# Side-chain replacements in a nanobody against a UspA-family protein

## The starting design

The starting design is a 119-residue nanobody (VHH) modelled against a bacterial nucleotide-binding universal stress protein of the UspA family. Every structure and binding effect described here is computed, not measured.

Target sequence: MKILIAYDKNTSISNVLEKGVERAKADGAYVYLVRTCSADRKIEELSELEEQMNQIKNDVFDKEGIACETHLLIRGVAPGEDIVRYAKQKEVDEIIIGIKKRSKIGKMVFGSNAQYIILEAHCPVLTVK

Starting nanobody: EVQLVESGGGLVKPGGSLRLSCAASGFTFSDHDNFWFRQAPGKEREFVSAIYPDDGTYYADSVKGRFTISRDNAKNSLYLQMNSLRAEDTAVYYCVTSLVINSFFTLYWGQGTLVTVSS

Numbering is sequential along each chain and follows no antibody scheme. Residues belong to the nanobody unless labelled as the target's.

The nanobody lies across a target strand and its neighbouring helices. In CDR3, F105 rests against target E50, T70, H71 and L72, L107 against target L46 and I74, F104 against target N54 and K57, and V100 against target E69. From CDR1, F35 meets target I74 and D33 pairs with target R75. In CDR2, Y52 also meets target I74 and R75, while D54 forms a salt bridge with target R85. Framework residues F37, R45 and W109 cover target I43 and L46.

Each step alters the best design so far, called the parent, and is compared with it.

## Step 1: D33N

The predicted outcome of D33N is a large loss of binding to the target. D33 forms a salt bridge with target R75, and with asparagine there the nanobody cannot be placed reliably. The two side chains are nearly the same size, so the missing charge is the likely cause. The parent keeps D33.

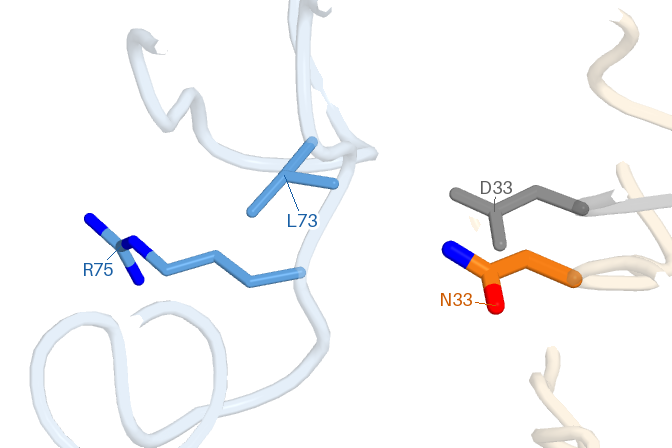
D33N beside target L73 and R75, with the old side chain in gray, the new one in orange and target residues in blue. Here and below, any dashes link polar atoms that lie close in one sampled model; the text goes by what most predictions agree on, which may be fewer bonds.

## Step 2: F35Y, Y52N and L107Y

Together, F35Y, Y52N and L107Y sharply reduce predicted affinity. All three original residues contact target I74, and the variant has no dependable bound structure. Adding hydroxyls and bulk around a hydrophobic side chain while removing a nearby ring may spoil the fit, but the effects cannot be separated here. None is kept.

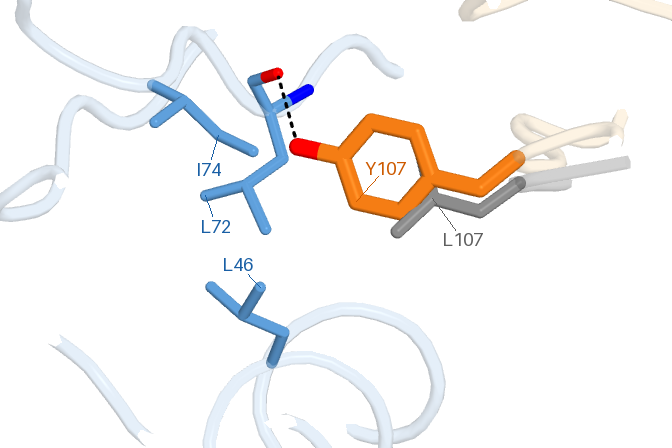
L107Y with target L46, L72 and I74.

## Step 3: L107N

The L107N variant is assessed here, and its computed binding is far weaker than the parent's. L107 in CDR3 lies against target L46 and I74, and its backbone hydrogen-bonds to target E50. The variant's position is uncertain, but a polar amide is probably a poor partner for those aliphatic side chains. Leucine stays.

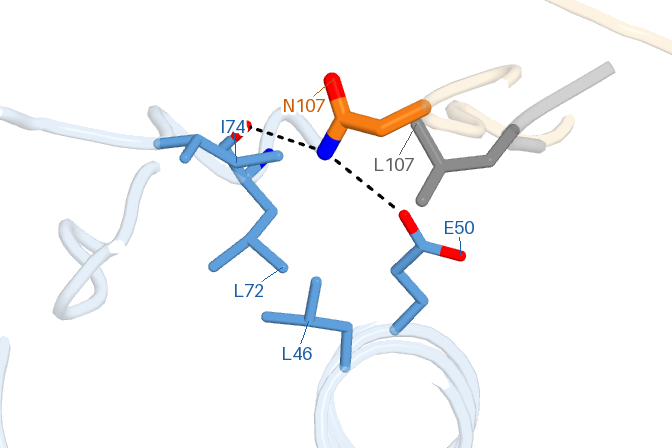
L107N among target L46, E50, L72 and I74.

## Step 4: Y52E

In the prediction, Y52E looks like a much worse binder than the parent. Y52 hydrogen-bonds to the backbone of target I74 and leans on target R75. Glutamate might seem a natural partner for that arginine, yet no convincing complex emerges. Charge apparently cannot stand in for the ring and its hydroxyl, and the parent is unchanged.

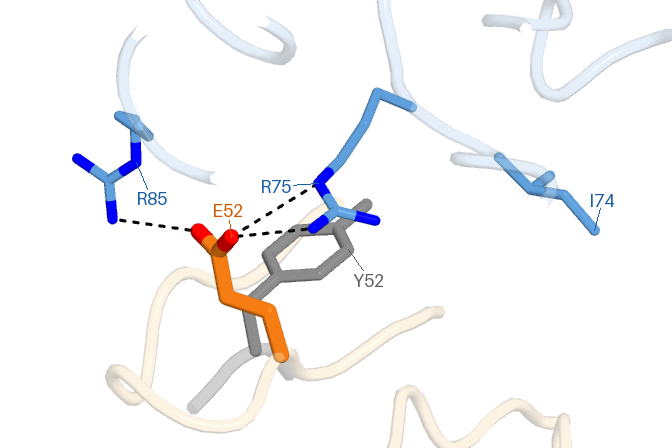
Y52E near target I74, R75 and R85.

## Step 5: P53V

The computed outcome of P53V is a gain in binding. P53 in CDR2 sits against target Q89, which valine only grazes, so the local contact does not explain the gain. Over in CDR3, S103 gains contact with target E69 and a backbone-to-backbone hydrogen bond with target T70, while F105 loses its backbone bond to target N54. Removing proline's constraint may let the nanobody settle differently. This variant becomes the parent.

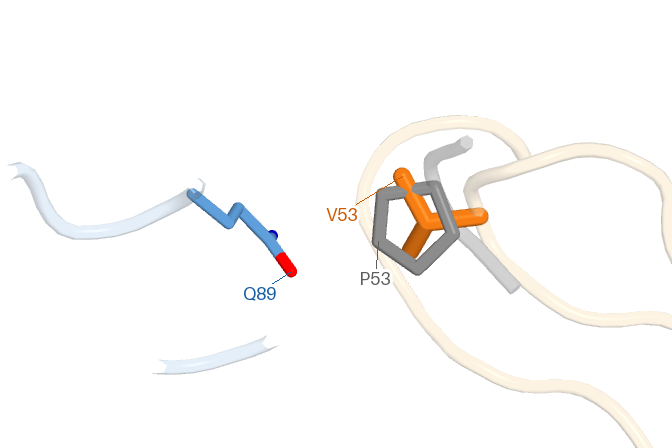
P53V next to target Q89.

## Step 6: Y52M

The Y52M replacement greatly reduces modelled affinity. Methionine offers a flexible nonpolar chain, but has neither a ring to lay against target R75 nor a hydroxyl for the backbone of target I74. The binding mode becomes uncertain, suggesting that hydrophobic bulk alone is insufficient. Y52 stays.

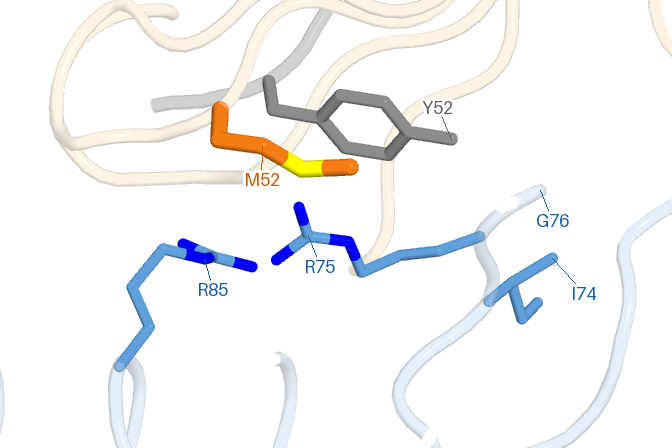
Y52M with target I74, R75, G76 and R85.

## Step 7: N102L, F105Y and L107Y

For the variant carrying N102L, F105Y and L107Y, predicted binding is far weaker than the parent's. N102 has no persistent target contact, whereas F105 lies along target T70 to L72 and L107 touches target I74. The new tyrosines may crowd this surface, though there is no trustworthy complex to confirm it. All three CDR3 replacements are dropped.

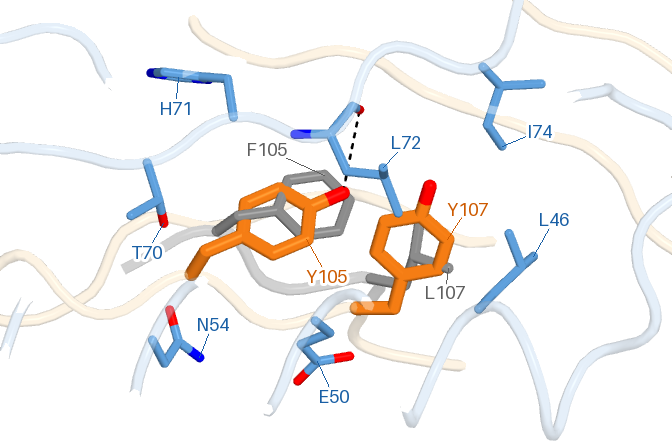
F105Y and L107Y with target L46, E50, N54, T70 to L72, and I74.

## Step 8: F105Y

F105Y alone looks like a much worse binder than the parent in the model. The phenyl ring fits between target E50 and target T70, H71 and L72, and adding a hydroxyl leaves the nanobody without a reliable placement. The site probably lacks room or a hydrogen-bond partner for that oxygen. This replacement could suffice to explain step 7, and it is not kept.

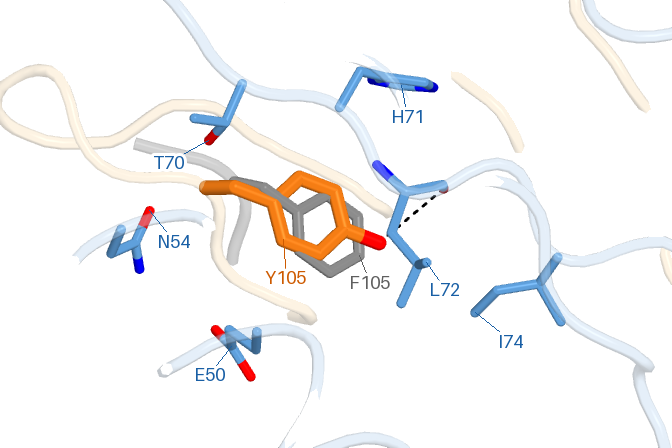
F105Y amid target E50, N54, T70, H71 and L72.

## Step 9: F35L, F104H and T106K

The predicted outcome of F35L, F104H and T106K is a large loss of binding. In the parent, F35 meets target I74, F104 covers target N54, K57 and N58, and T106 just brushes target E50. The new contacts cannot be read with confidence. Giving up two phenyl rings may remove too much packing, but no single replacement can be blamed. The parent stands.

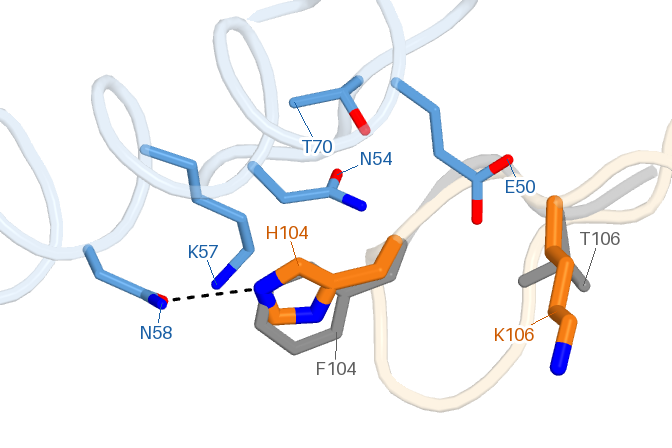
F104H and T106K near target E50, N54, K57 and N58.

## Step 10: F35L, V100T and S103K

Combined, F35L, V100T and S103K reduce predicted affinity. L35 still reaches target I74. T100 retains contact with target E69 and adds hydrogen bonds to target H71 and the backbone of target T70. K103 keeps serine's contacts and extends to target Y30 and C68. Elsewhere, framework E44 meets target K42, and F105 regains its backbone bond to target N54.

These added contacts do not explain the loss. The smaller residue at 35, or the cost of stripping water from polar groups, may outweigh them. The variant is set aside.

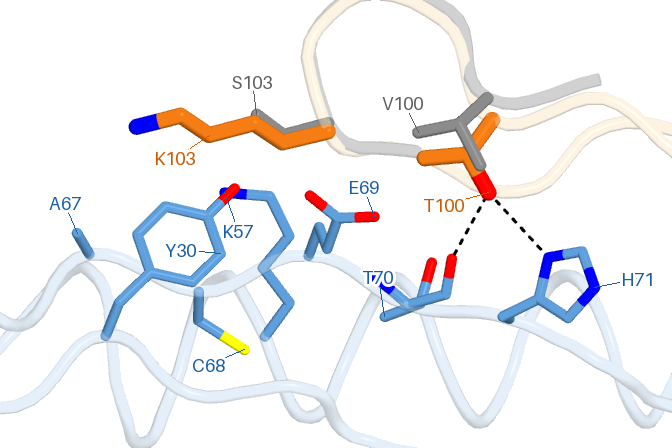
S103K and V100T with target Y30, K57 and A67 through H71.

## Step 11: Y52N

Y52N is now assessed alone, and its computed binding is far weaker than the parent's. No well-defined complex is obtained. Asparagine can form hydrogen bonds, but is probably too short to reach the backbone of target I74 and cover target R75 as tyrosine does. The parent retains Y52.

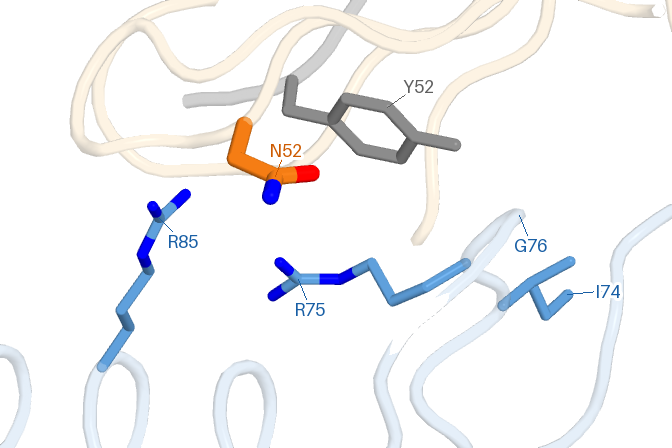
Y52N beside target I74, R75, G76 and R85.

## Step 12: Y52N, Y58F and F105M

With Y52N, Y58F and F105M, the modelled nanobody looks like a much worse binder than the parent. Y58 in CDR2 normally lies against target A39 and G76, and F105 against the target strand; where their replacements sit is unresolved. Y52N alone already causes a large predicted loss, so this step says little about the other two. None is carried forward.

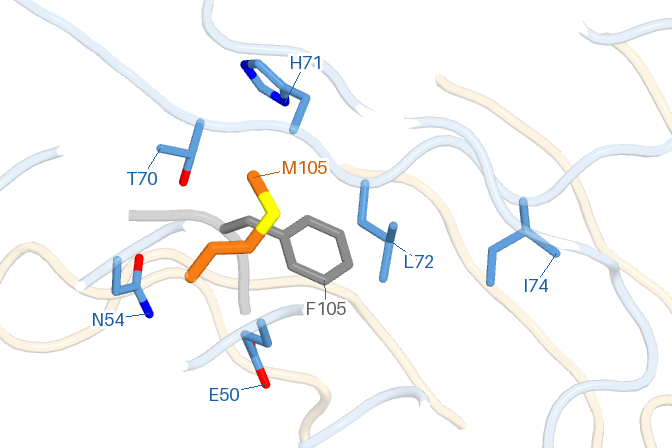
F105M with target E50, N54, T70, H71 and L72.

## Step 13: F35V

The computed outcome of F35V is a large loss of binding. The CDR1 ring rests on target I74, and the valine variant finds no dependable position on the target. A short, branched side chain probably leaves a gap despite being hydrophobic. F35 remains.

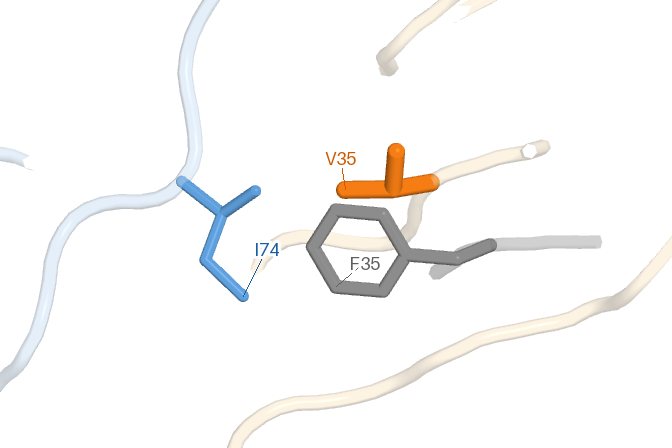
F35V opposite target I74.

## Step 14: S103G, F104R and T106K

As a set, S103G, F104R and T106K enhance predicted affinity. G103 gives up serine's contact with target E69 but preserves the backbone bond to target T70. R104 lies along target N54 and K57 as phenylalanine does, while adding a hydrogen bond to target N58 and a salt bridge with target D62. K106 makes fuller contact with target E50 than threonine does.

Nearby, V100 gains contact with target H71, and backbone hydrogen bonds return from F105 to target N54 and from L107 to target E50. Long, positive side chains plausibly suit the acidic residues on this helix, and glycine may ease the loop's turn, but credit belongs to the set. This variant becomes the parent.

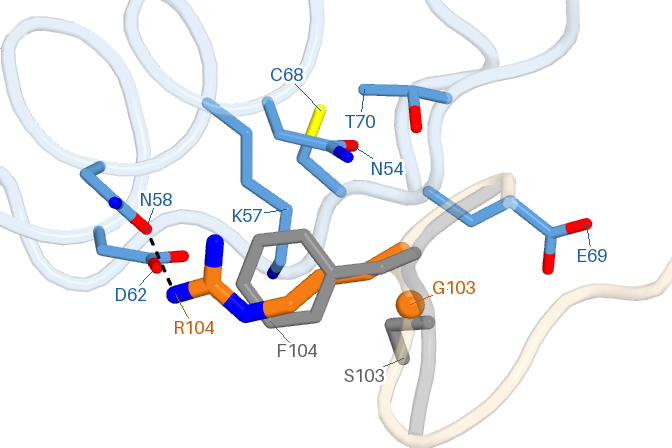
F104R and S103G with target N54, K57, N58, D62 and C68 through T70.

## Step 15: Y52D, V100L and R104T

For the Y52D, V100L and R104T variant, predicted binding is far weaker than the parent's. The replacements remove the tyrosine beside target I74 and R75, enlarge the residue facing target E69 and H71, and take away the charge paired with target D62. No reliable complex results. Earlier steps make position 52 a suspect, though the others may contribute. All are discarded.

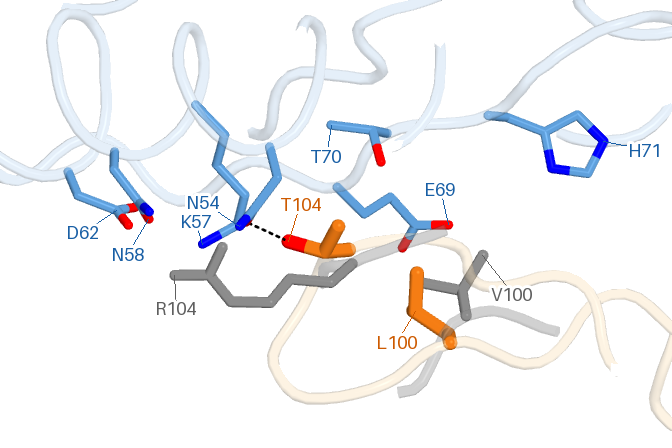
R104T and V100L near target N54, K57, N58, D62 and E69 through H71.

## Step 16: N102R

In the prediction, N102R looks like neither a better nor a worse binder than the parent. Both asparagine and arginine only skim target K57, so this CDR3 position probably contributes little to the interface. The parent keeps N102.

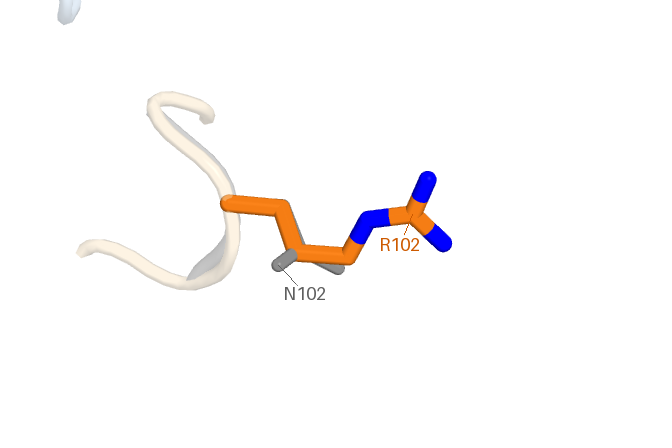
N102R, with no target residue close enough to be drawn.

## Step 17: F35L

The predicted outcome of F35L alone is a loss of binding. Leucine maintains contact with target I74, but F37 loses target I43 and L46, and V100 loses target H71. The full ring seems to help seat the wider interface, with leucine a partial substitute and valine a poorer one. F35L may therefore contribute to the losses in steps 9 and 10. It is not kept.

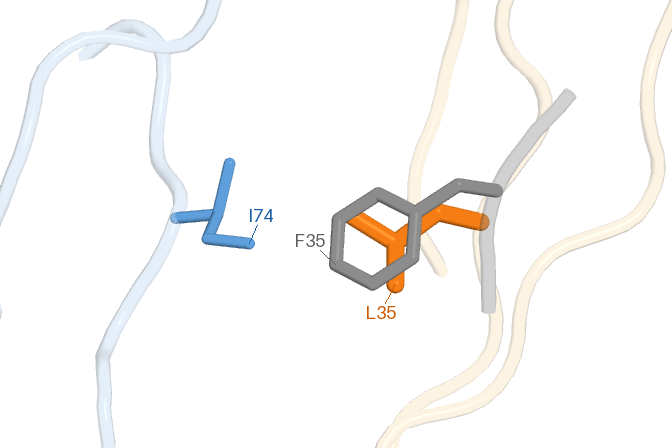
F35L beside target I74.

## Step 18: V53A, V100I and G103E

Together, V53A, V100I and G103E reduce computed affinity. V53 sits against target Q89 in this parent, whereas alanine hardly reaches it. I100 retains contact with target E69 and H71. E103 keeps the backbone bond to target T70, touches target C68 and E69, and forms a salt bridge with target K57, but also approaches the like charge of target D62.

Framework E44 gains a salt bridge with target K42, while F105 and L107 lose their backbone bonds to target N54 and E50, respectively. Repulsion and a shifted loop may outweigh the new ion pairs, although no replacement is isolated. The parent is retained.

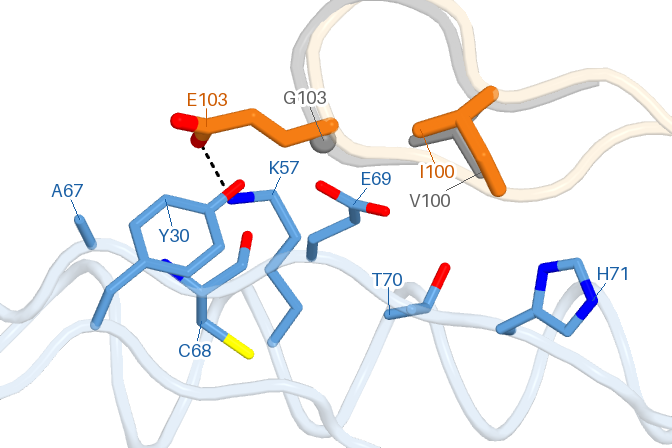
G103E and V100I with target Y30, K57 and A67 through H71.

## The resulting design

The best design overall is that of step 14, carrying P53V, S103G, F104R and T106K. Its predicted binding is far better than that of the start, and its interface is modelled with moderate confidence.

Final nanobody: EVQLVESGGGLVKPGGSLRLSCAASGFTFSDHDNFWFRQAPGKEREFVSAIYVDDGTYYADSVKGRFTISRDNAKNSLYLQMNSLRAEDTAVYYCVTSLVINGRFKLYWGQGTLVTVSS

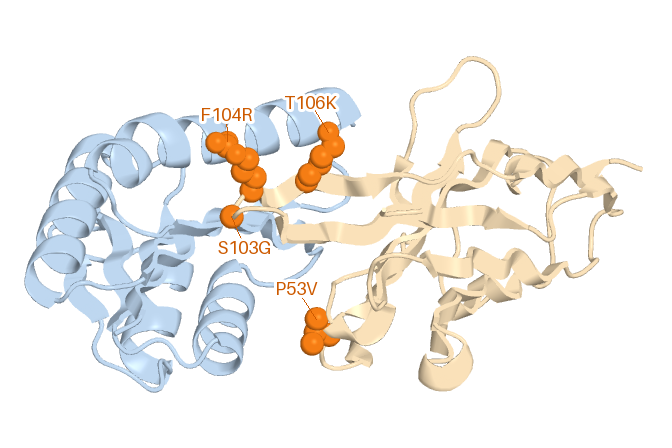
The whole final complex, with the target in pale blue, the nanobody in pale orange and side chains that differ from the start as orange spheres.

## What this target wants from a binder

The predictions favor a closely fitted aromatic and aliphatic surface along the target strand from T70 to R75. That means phenylalanine at 35 and leucine at 107 around target I74, phenylalanine at 105, and tyrosine at 52 for both packing and a hydrogen bond to the target backbone. Aspartate is preferred to asparagine at 33, although its salt bridge with target R75 is not among the final model's contacts. D54 and the framework contacts with target I43 and L46 persist but are untested.

Around this core, the predictions favor valine over proline at 53, and G103, R104 and K106 as a combination. These CDR3 residues keep the backbone paired with target T70 and bring positive side chains to target D62 and E50. Position 102 appears tolerant, on the evidence of arginine alone.

The predictions disfavor smaller side chains at 35, glutamate, methionine or asparagine at 52, a hydroxyl on the ring at 105 and a polar amide at 107. A negative charge near target D62 is also suspect. Extra hydrogen bonds or salt bridges do not guarantee better predicted binding, and look most useful when the core packing and CDR3 backbone bonds stay intact.